# How a Small Helical Binder Meets a Truncated Oxidoreductase

The target is the probable truncated oxidoreductase (N-terminal part) protein from *Ralstonia pseudosolanacearum*.

Target sequence: MKRVQFDRYGSADAMRVGKYEVRQPKRGQVLVRVKAAAINPLDWKQRQGAMRLFMDKRFPKGMGSDFAGVVEAVGEGVDTFHVGDEVLGTMDVKRPGAFAEALVTASTNLVSCSVVNWSKFT

Starting binder sequence: SSKEADEFYNMIKSPEMQKEMKKFISDKKLEYVLEVVDKVAAQTKNPNLLMRIFMMVMAEAAAH

Predicted structure:
């Protein structure tokens, strides 16, 4: 799997596209195949080290918070989502990684895309 | 936290907040925004996710 990641805190030159091993979702987690991700100011604040007290010390770290995608797998105890479900979500601040082909996150970080019918606004 | 999500949900539903939202969007769109907020709150107690989706739907409603 590929993702945007950084090997040290710093400016934009710390970023690269790298290989990333996507783990199986643990209890309460969901594996999502990412279809879209949004760019937010939080993304470069995390890369610059502004949030380092909340993040683990290991590198490389992922980037990106907000995403839309499709459920690929569910961990034990997850009955609110099923494989093939379309979801919207946001990553925990301490574990960014939405700029990726796939990600694992807590099921509480997701909602069904069906919560919004966007055509109601046009 | 679940408490923070409940506090944010209650703030969005308050008469004061709805009066402010009516300055930017029609009553019909406001009714639908509140329905979306209800659906999201039924699926998650993550306050950040609720806020993000609320902000997205308000922006879309105000743009049209």
């Amino acid at each position: 799997m590929k993702r945007v990641q950084f090997d040290r805190y710093g400016s934009a030159d710390a970023m690269r596209v790298g290989k990333y091993e996507v783990r199986q979702p643990k209890r309460g987690q969901v594996l999502v195949r990412v279809k879209a991700a949004a760019i937010n100011p939080l993304d470069w604040k995390q890369r610059q080290g502004a949030m380092r007290l909340f993040m683990d010390k290991r590198f490389p770290k992922g980037m990106g918070s907000d995403f839309a995608g499709v459920v690929e797998a569910v961990g034990e105890g997850v009955d609110t989502f099923h494989v093939g479900d379309e979801v919207l979500g946001t990553m925990d601040v301490k574990r960014p990684g939405a700029f990726a082909e796939a990600l694992v996150t807590a099921s509480t970080n997701l909602v069904s895309c069906s919560v919004v019918n966007w055509s109601k606004f046009t | 936290s679940s408490k923070e999500a409940d506090e944010f949900y209650n703030m969005i539903k308050s008469p004061e907040m709805q009066k402010e939202m009516k300055k930017f969007i029609s009553d019909k769109k406001l009714e639908y925004v509140l329905e979306v907020v209800d659906k999201v709150a039924a699926q998650t107690k993550n306050p950040n996710l609720l806020m993000r989706i609320f902000m997205m739907v308000m922006a879309e409603a105000a743009a049209h």

All structures and binding changes below are computed, from a model that judges predicted complexes; none is measured.

## The face of helix 3

The first mutant carries Y32W and V36K, both on the binder's helix 3. As a result of the pair, predicted affinity decreases against the parent, the best design so far. In the parent, the side chain of binder Tyr32 hydrogen-bonds to the backbone of target Asn117 and rests on target Lys120 and Phe121, while binder Val36 covers target Val116. The model cannot place the new side chains reliably. Lysine's charge probably suits the nonpolar spot at Val116 poorly, but the pair is not separated. The parent stays.

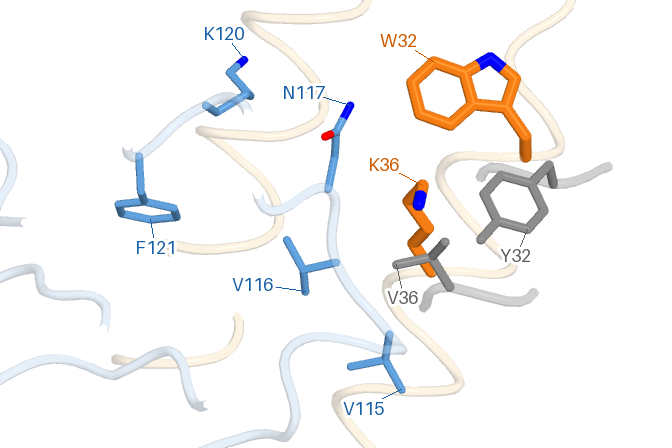
Y32W and V36K near target Val116, Asn117, Lys120 and Phe121, with the old side chains gray, the new ones orange and the target's residues blue. Here and below, any dashes link polar atoms that lie close in one sampled model; the description keeps to bonds found in a majority of the models.

The next mutant combines V36Y, V40M and Q43V, again on helix 3. Seemingly, its predicted affinity is much lower than the parent's. Binder Val36 and Val40 cover target Val116 and Val115. Binder Gln43 lies against target Val111, and its side chain hydrogen-bonds to the backbone of target Ser112. No trustworthy arrangement emerges for the replacements. One likely cost is at position 43, since valine's side chain cannot form a hydrogen bond. The parent is kept.

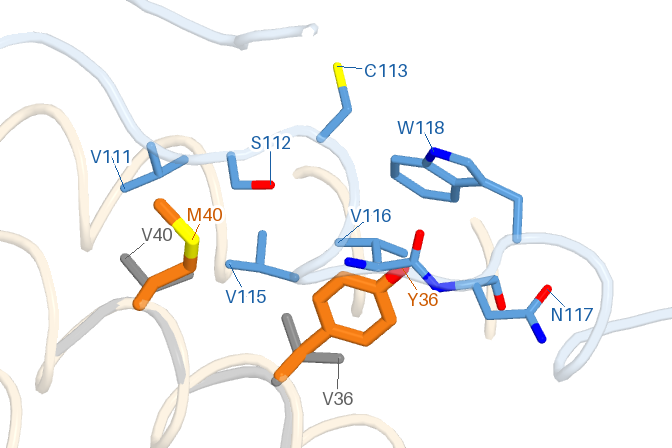
V36Y and V40M, laid onto the parent's pose, near target Val111, Val115, Val116 and Trp118.

## Helix 4 beside Asp66 and Trp118

This mutant joins A5M, on helix 1, with M56K, on helix 4. Relative to the parent, the pair is likely beneficial for binding the target, by the model's prediction. Binder residue 5 has no lasting contact with the target as either alanine or methionine. Binder Met56 only grazes target Trp118, whereas Lys56 reaches target Asp66 and forms a salt bridge with it. Binder Arg52 also gains contact with target Thr90. The opposite charges of Lys56 and Asp66 probably help, though A5M is not tested alone. Both mutations pass into the new parent.

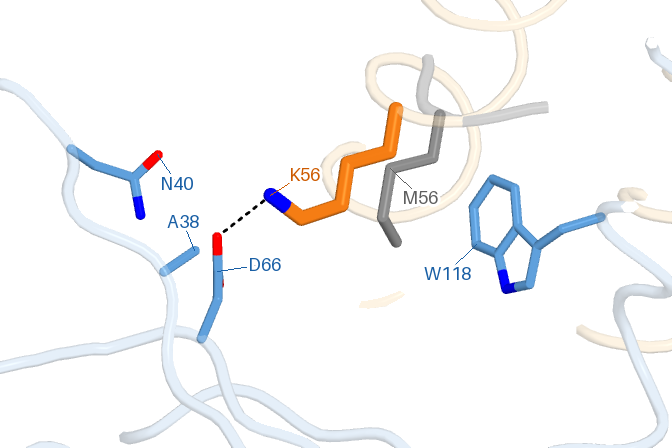
M56K near target Asn40, Asp66 and Trp118.

A61T, near the end of helix 4, is a single mutation. It leaves the binder's predicted hold on the target looser than the parent's. Thr61 still touches target Phe121, as Ala61 does, and binder Glu35 gains a salt bridge with target Lys120. However, binder Val33 loses Phe121, binder Val36 loses target Val116, and binder Lys56 no longer packs against Asp66. Threonine is larger and more polar than alanine, which may disturb this nonpolar patch. The mutation is not carried forward.

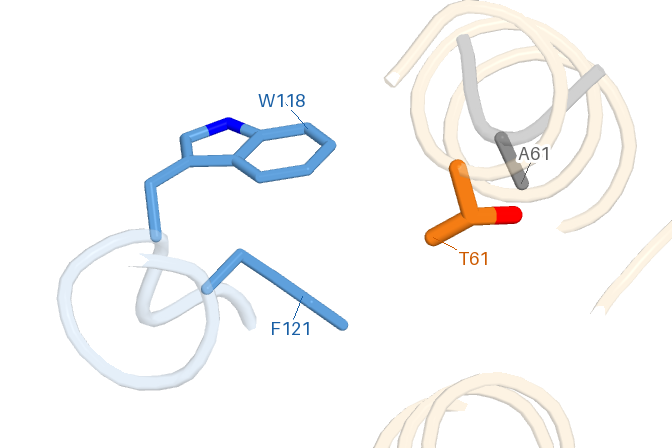
A61T near target Trp118 and Phe121.

Now Q43R, R52G and K56R come together. Relative to the parent, this mutant probably binds much worse, according to the prediction. Arg43 shifts to target Val115, giving up Gln43's contacts with Val111 and the Ser112 backbone. Gly52 touches nothing steadily, whereas the parent's Arg52 packs on target Asp66 and Thr90 and forms a salt bridge with Asp66. Arg56 sits on target Trp118 instead of pairing with Asp66. New contacts from binder Ile53 to target Leu88 and from binder His64 to target Thr122 do not compensate. Losing both positive partners of Asp66 probably hurts, although the three mutations cannot be ranked. The parent remains.

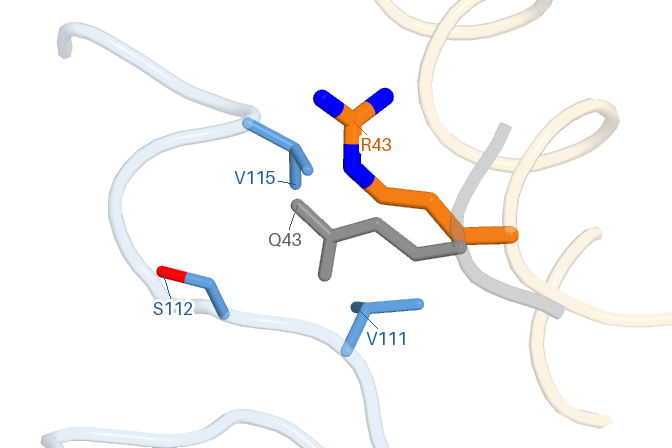
Q43R near target Val111, Ser112 and Val115.

## Tyr32 and the start of helix 4

Here Y32K is paired with N48H, at the start of helix 4. As a result, predicted affinity decreases. Lys32 lies on target Trp118 and Phe121, but the hydrogen bond to the Asn117 backbone and the contact with target Lys120 are gone. Residue 48 makes only glancing contact either way. The whole binder shifts: Val33 leaves Phe121, Val40 trades target Val115 for Val111, and Thr44 leaves Val111. Binder Gln43 gains target Thr80, and the backbone of binder Lys45 bonds with that of target Thr108. A lysine near the target's own Lys120 is probably unwelcome. The parent is unchanged.

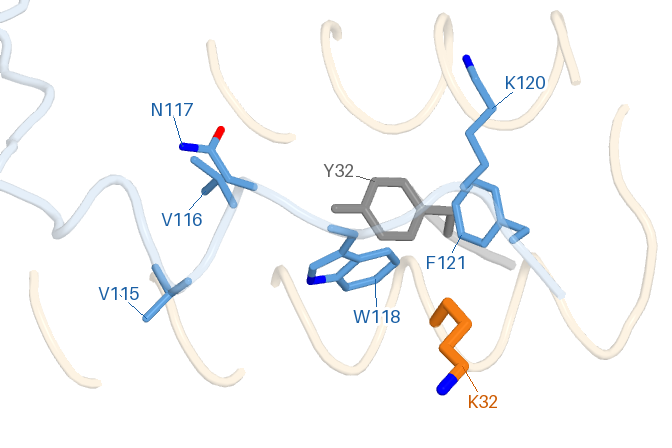
Y32K near target Asn117, Trp118, Lys120 and Phe121.

Y32K returns, this time with V57E on helix 4. Seemingly, this mutant's predicted affinity is far lower than the parent's. Binder Val57 nestles against target Val116, Trp118 and Phe121, a largely nonpolar group. Neither new side chain settles into a position that can be read with confidence. Glutamate's charge probably fits badly among these neighbours, though Y32K may contribute to the loss. Neither mutation is kept.

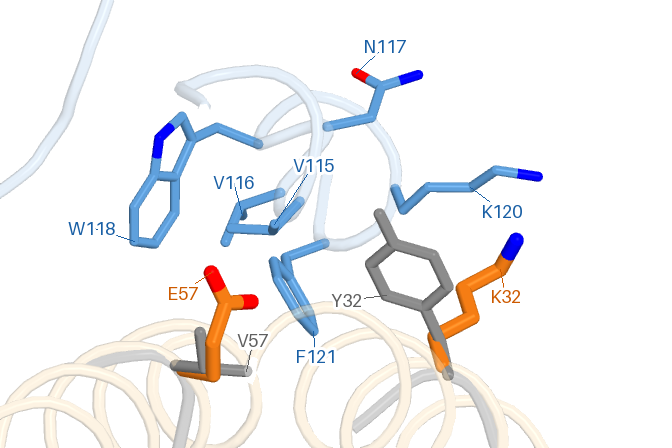
Y32K and V57E, laid onto the parent's pose, near target Val116, Asn117, Trp118 and Phe121.

## The ends of helix 4 and the flanking loops

K39R on helix 3 is combined with A61P on helix 4. The pair is likely, in the model's estimate, strongly detrimental to binding the target relative to the parent. Binder Lys39 packs against target Val115, and binder Ala61 against target Phe121. Where the new residues go is unclear. Proline fits poorly inside a helix, so A61P is a plausible source of trouble, but this mutant alone cannot show it. The parent stands.

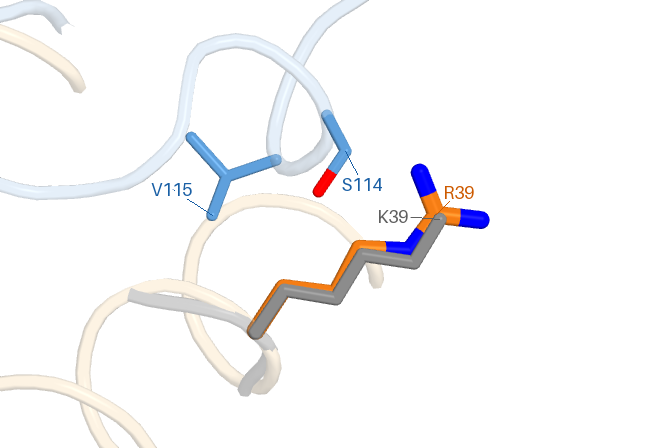
K39R near target Ser114 and Val115.

Three helix 4 mutations follow: R52S, K56L and E60K. Together they leave the predicted hold on the target looser than the parent's. Ser52 keeps a hydrogen bond to target Asp66, but the salt bridges from Arg52 and Lys56 are both gone. Leu56 turns to target Trp118, and Lys60 touches Trp118 and Phe121 just as Glu60 does. Binder Ile53 gains target Leu88. Asp66 has probably lost too much opposite charge for one hydrogen bond to make up. None of the three is adopted.

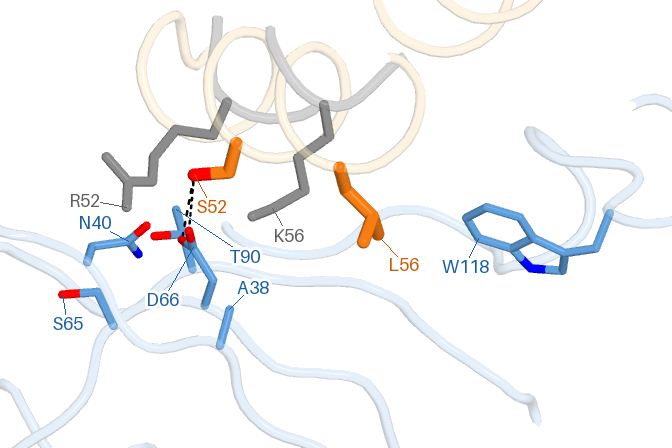
R52S and K56L near target Asn40, Asp66, Thr90 and Trp118.

Two loop residues change in the next mutant, N46M and H64R. Relative to the parent, it probably binds much worse, as far as the model can tell. Binder Asn46, in the loop before helix 4, hydrogen-bonds to target Asn109. Binder His64, at the chain's end, rests on target Phe121. Neither replacement can be positioned with confidence. Nonpolar methionine is probably a poor stand-in for asparagine beside Asn109, but H64R may matter as well. The parent is retained.

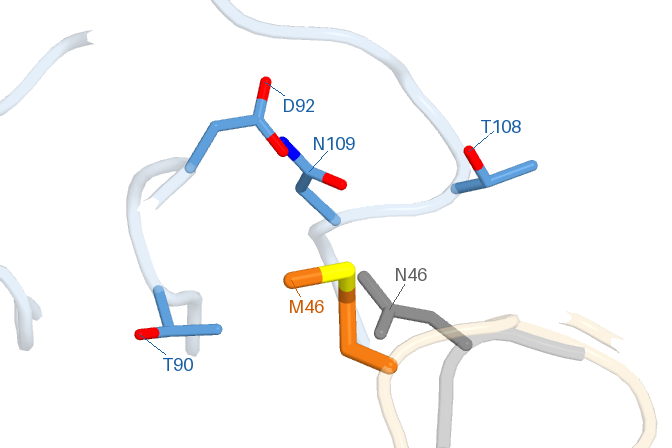
N46M near target Thr90, Thr108 and Asn109.

## Residue 57 and its neighbours

V57A is tested by itself. As a result of this mutation, predicted affinity increases. Ala57 touches only target Phe121, where Val57 also reaches Val116 and Trp118. Binder Lys56 swings from target Asp66, losing its salt bridge, to Trp118, and binder His64 gains target Thr122. The contact changes do not clearly explain the gain; perhaps the smaller side chain lets its neighbours fit better. Ala57 joins the parent.

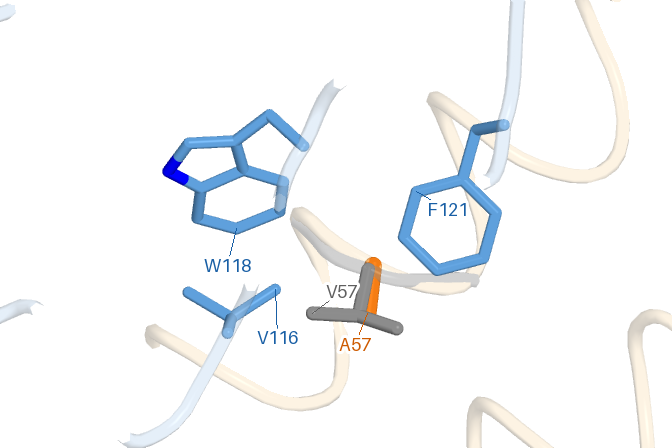
V57A near target Val116, Trp118 and Phe121.

The next mutant brings Q43W, N48S and K56L. Seemingly, its predicted affinity is far lower than that of the parent. There, binder Gln43 holds target Val111 and the Ser112 backbone, Asn48 barely meets target Thr90 and Met91, and Lys56 now lies on target Trp118. The modelled positions of all three replacements are too uncertain to interpret. Like valine and arginine before it, tryptophan removes glutamine's amide from position 43, a likely part of the loss. The parent does not change.

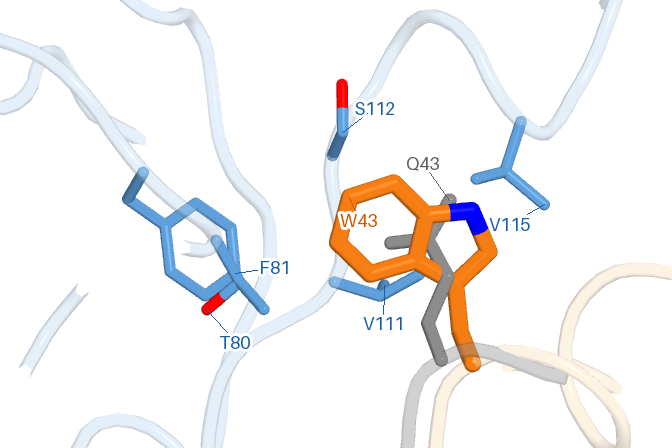
Q43W near target Thr80, Val111, Ser112 and Val115.

## Helix 3 along Val115 and Phe121

K39R now appears alone. It is likely neutral for binding the target relative to the parent, the model predicts. Arg39 still packs on target Val115, and its side chain adds a hydrogen bond to that residue's backbone. The positive charge is preserved, which may be why so little changes. The result also makes A61P the likelier culprit in the earlier pairing. With no clear gain, Lys39 stays in the parent.

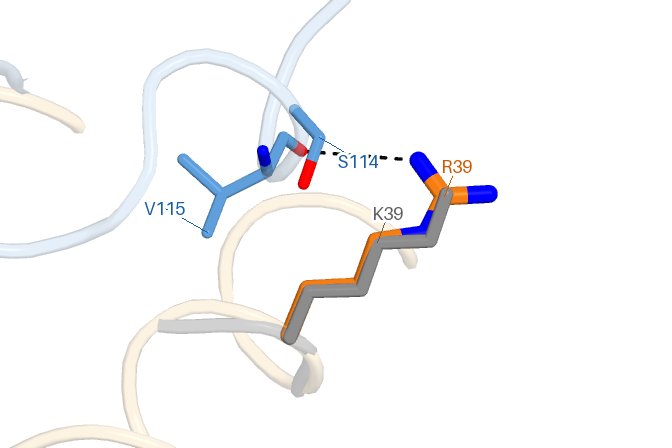
K39R near target Ser114 and Val115.

V33L, also alone, replaces one nonpolar side chain with a slightly larger one. It leaves the predicted hold on the target about as it was in the parent. Leu33 covers target Phe121 just as Val33 does, while binder His64 loses its own contact with Phe121. The similar character of the two side chains probably accounts for the even result. Val33 remains in the parent.

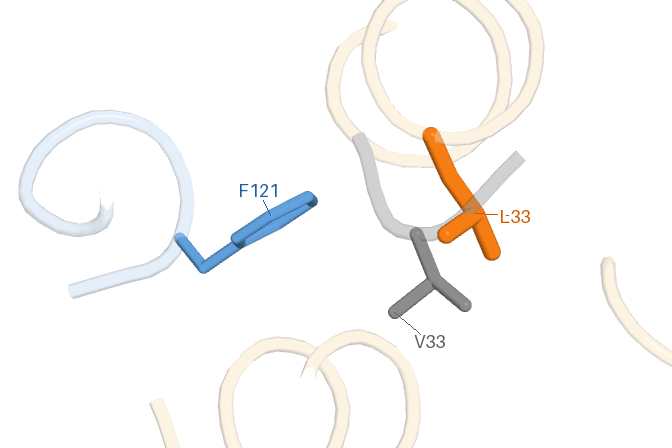
V33L near target Phe121.

V40I, A57H and E60K make up the following mutant. Relative to the parent, it probably binds much worse, on the model's evidence. In the parent, binder Val40 packs on target Val115, Ala57 on target Phe121, and Glu60 on both Trp118 and Phe121. No dependable picture of the new contacts is available. Histidine is larger and more polar than alanine, so it may sit badly at position 57, but the blame cannot be divided. All three mutations are dropped.

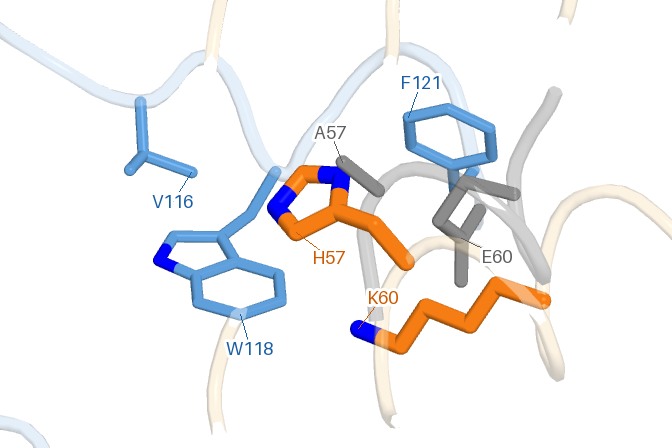
A57H and E60K near target Val116, Trp118 and Phe121.

Y32Q, V36Y and N46S are introduced together. As a result, predicted affinity decreases sharply. The parent's Tyr32 bonds to the Asn117 backbone and packs on target Lys120 and Phe121, its Val36 packs on target Val116, and its Asn46 bonds to target Asn109. What replaces these contacts is not resolved. Tyrosine is much bulkier than valine, so position 36 probably adds to the loss, as it may have done before. The parent is untouched.

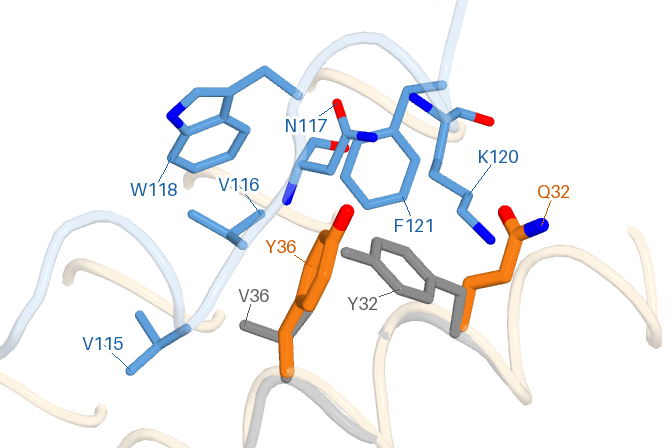
Y32Q and V36Y, laid onto the parent's pose, near target Val116, Asn117, Lys120 and Phe121.

## Helices 3 and 4 together

V33L and K39R return, joined by E60M on helix 4. Seemingly, this mutant's predicted affinity is higher than the parent's. Leu33 stays on target Phe121, and Arg39 both packs on target Val115 and hydrogen-bonds to its backbone. Met60 packs on target Trp118 but gives up Glu60's contact with Phe121, which binder His64 also loses. Since V33L and K39R are each about neutral alone, E60M is the likelier contributor, perhaps because a nonpolar side chain suits Trp118 better than a charged one. A combined effect remains possible. All three mutations enter the parent.

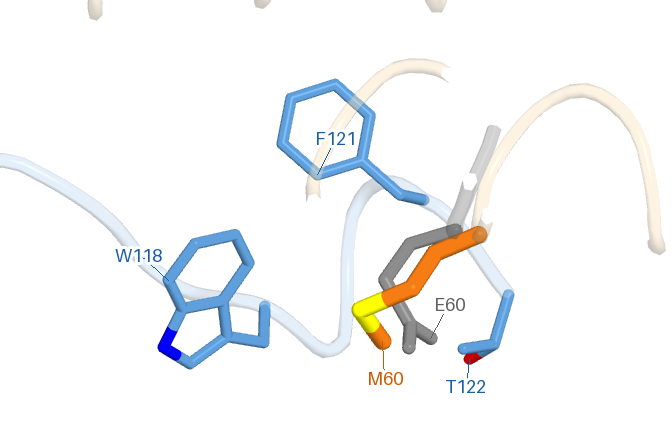
E60M near target Trp118, Phe121 and Thr122.

R39E on helix 3 is combined with A57Q on helix 4. Relative to the parent, the pair is likely highly detrimental to binding the target, again as a prediction. Glu39 still packs on target Val115 but loses Arg39's hydrogen bond to the backbone. Gln57 moves from target Phe121 to Val116. Binder Leu33 leaves Phe121, Val36 leaves Val116, and Tyr32 swaps Lys120 for Asn117 and Trp118, while binder Lys28 gains Phe121. The larger, more polar Gln57 may disturb this packing. Neither mutation is carried on.

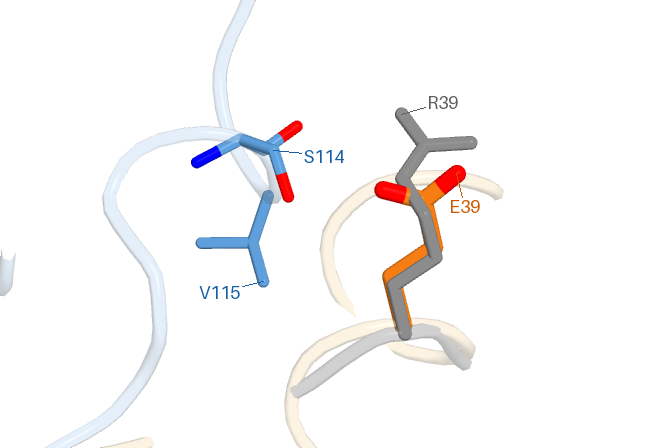
R39E near target Ser114 and Val115.

L49Y, A57I and M60I all fall on helix 4. They leave the predicted hold on the target much looser than the parent's. Binder Leu49 lies across target Gly89, Thr90, Asn109, Leu110 and Val111, while Ala57 meets Phe121 and Met60 meets Trp118. The new side chains have no reliable modelled placement. Tyrosine is probably too bulky for leucine's well-filled site, though the other two mutations may share the cost. The parent holds its place.

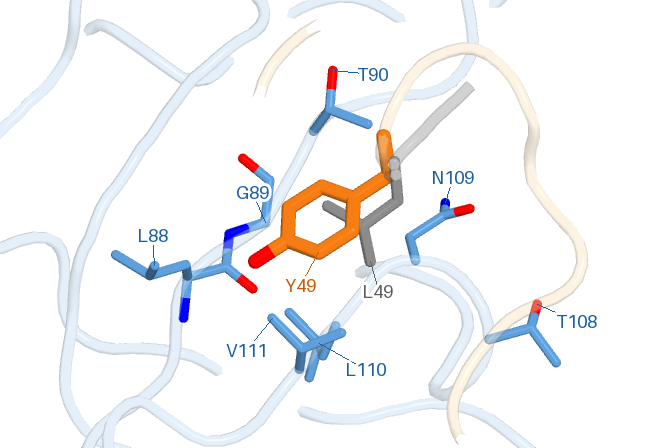
L49Y near target Gly89, Thr90, Asn109, Leu110 and Val111.

## The complete interface

The best design overall is therefore the mutant that brought in V33L, K39R and E60M, on top of A5M, M56K and V57A. Its predicted binding is far better than the starting design's.

Final binder sequence: SSKEMDEFYNMIKSPEMQKEMKKFISDKKLEYLLEVVDRVAAQTKNPNLLMRIFMKAMAMAAAH

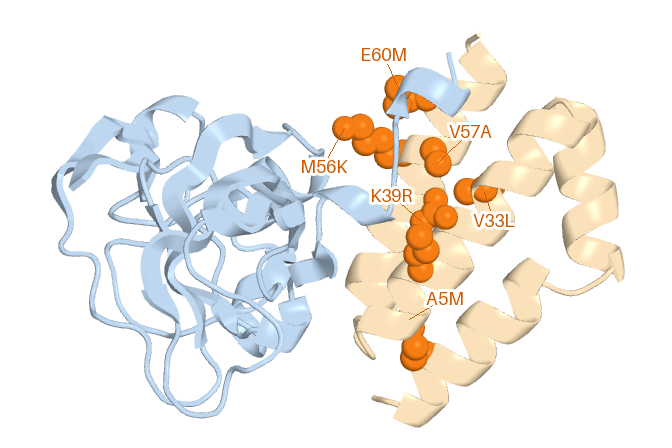
The whole final complex, with the target pale blue, the binder pale orange and the side chains that differ from the start as orange spheres.

## What this target wants from a binder

The predictions favor a helix 3 with a nonpolar face and a few well-placed polar groups. Tyr32 serves the Asn117 backbone and Phe121; every replacement tried there came with a loss, though always alongside other mutations. Valine is favored at 36 and 40, and valine or leucine at 33. Position 39 accepts lysine or arginine, while glutamate appears only in a losing pair. Gln43 looks valuable for reaching both Val111 and the Ser112 backbone. In the loop, Asn46 is worth keeping for Asn109.

On helix 4, the predictions favor leucine at 49, against the surface from Gly89 to Val111, and arginine at 52, opposite the negative charge of Asp66. Lysine works at 56, but its salt bridge with Asp66 seems dispensable, since predicted binding improves when V57A turns it toward Trp118. Small alanine is the clearest preference at 57, where V57A helps on its own and larger or charged residues accompany losses. Alanine is also favored at 61, where threonine alone weakens predicted binding. Methionine at 60 appears to suit Trp118, whereas lysine and isoleucine there occur only in losing combinations.

What the predictions advise against is charge or extra bulk near Val116 and Phe121, loss of the positive charge facing Asp66, and proline within helix 4. Where mutations were tested only in groups, these remain leads to check one at a time.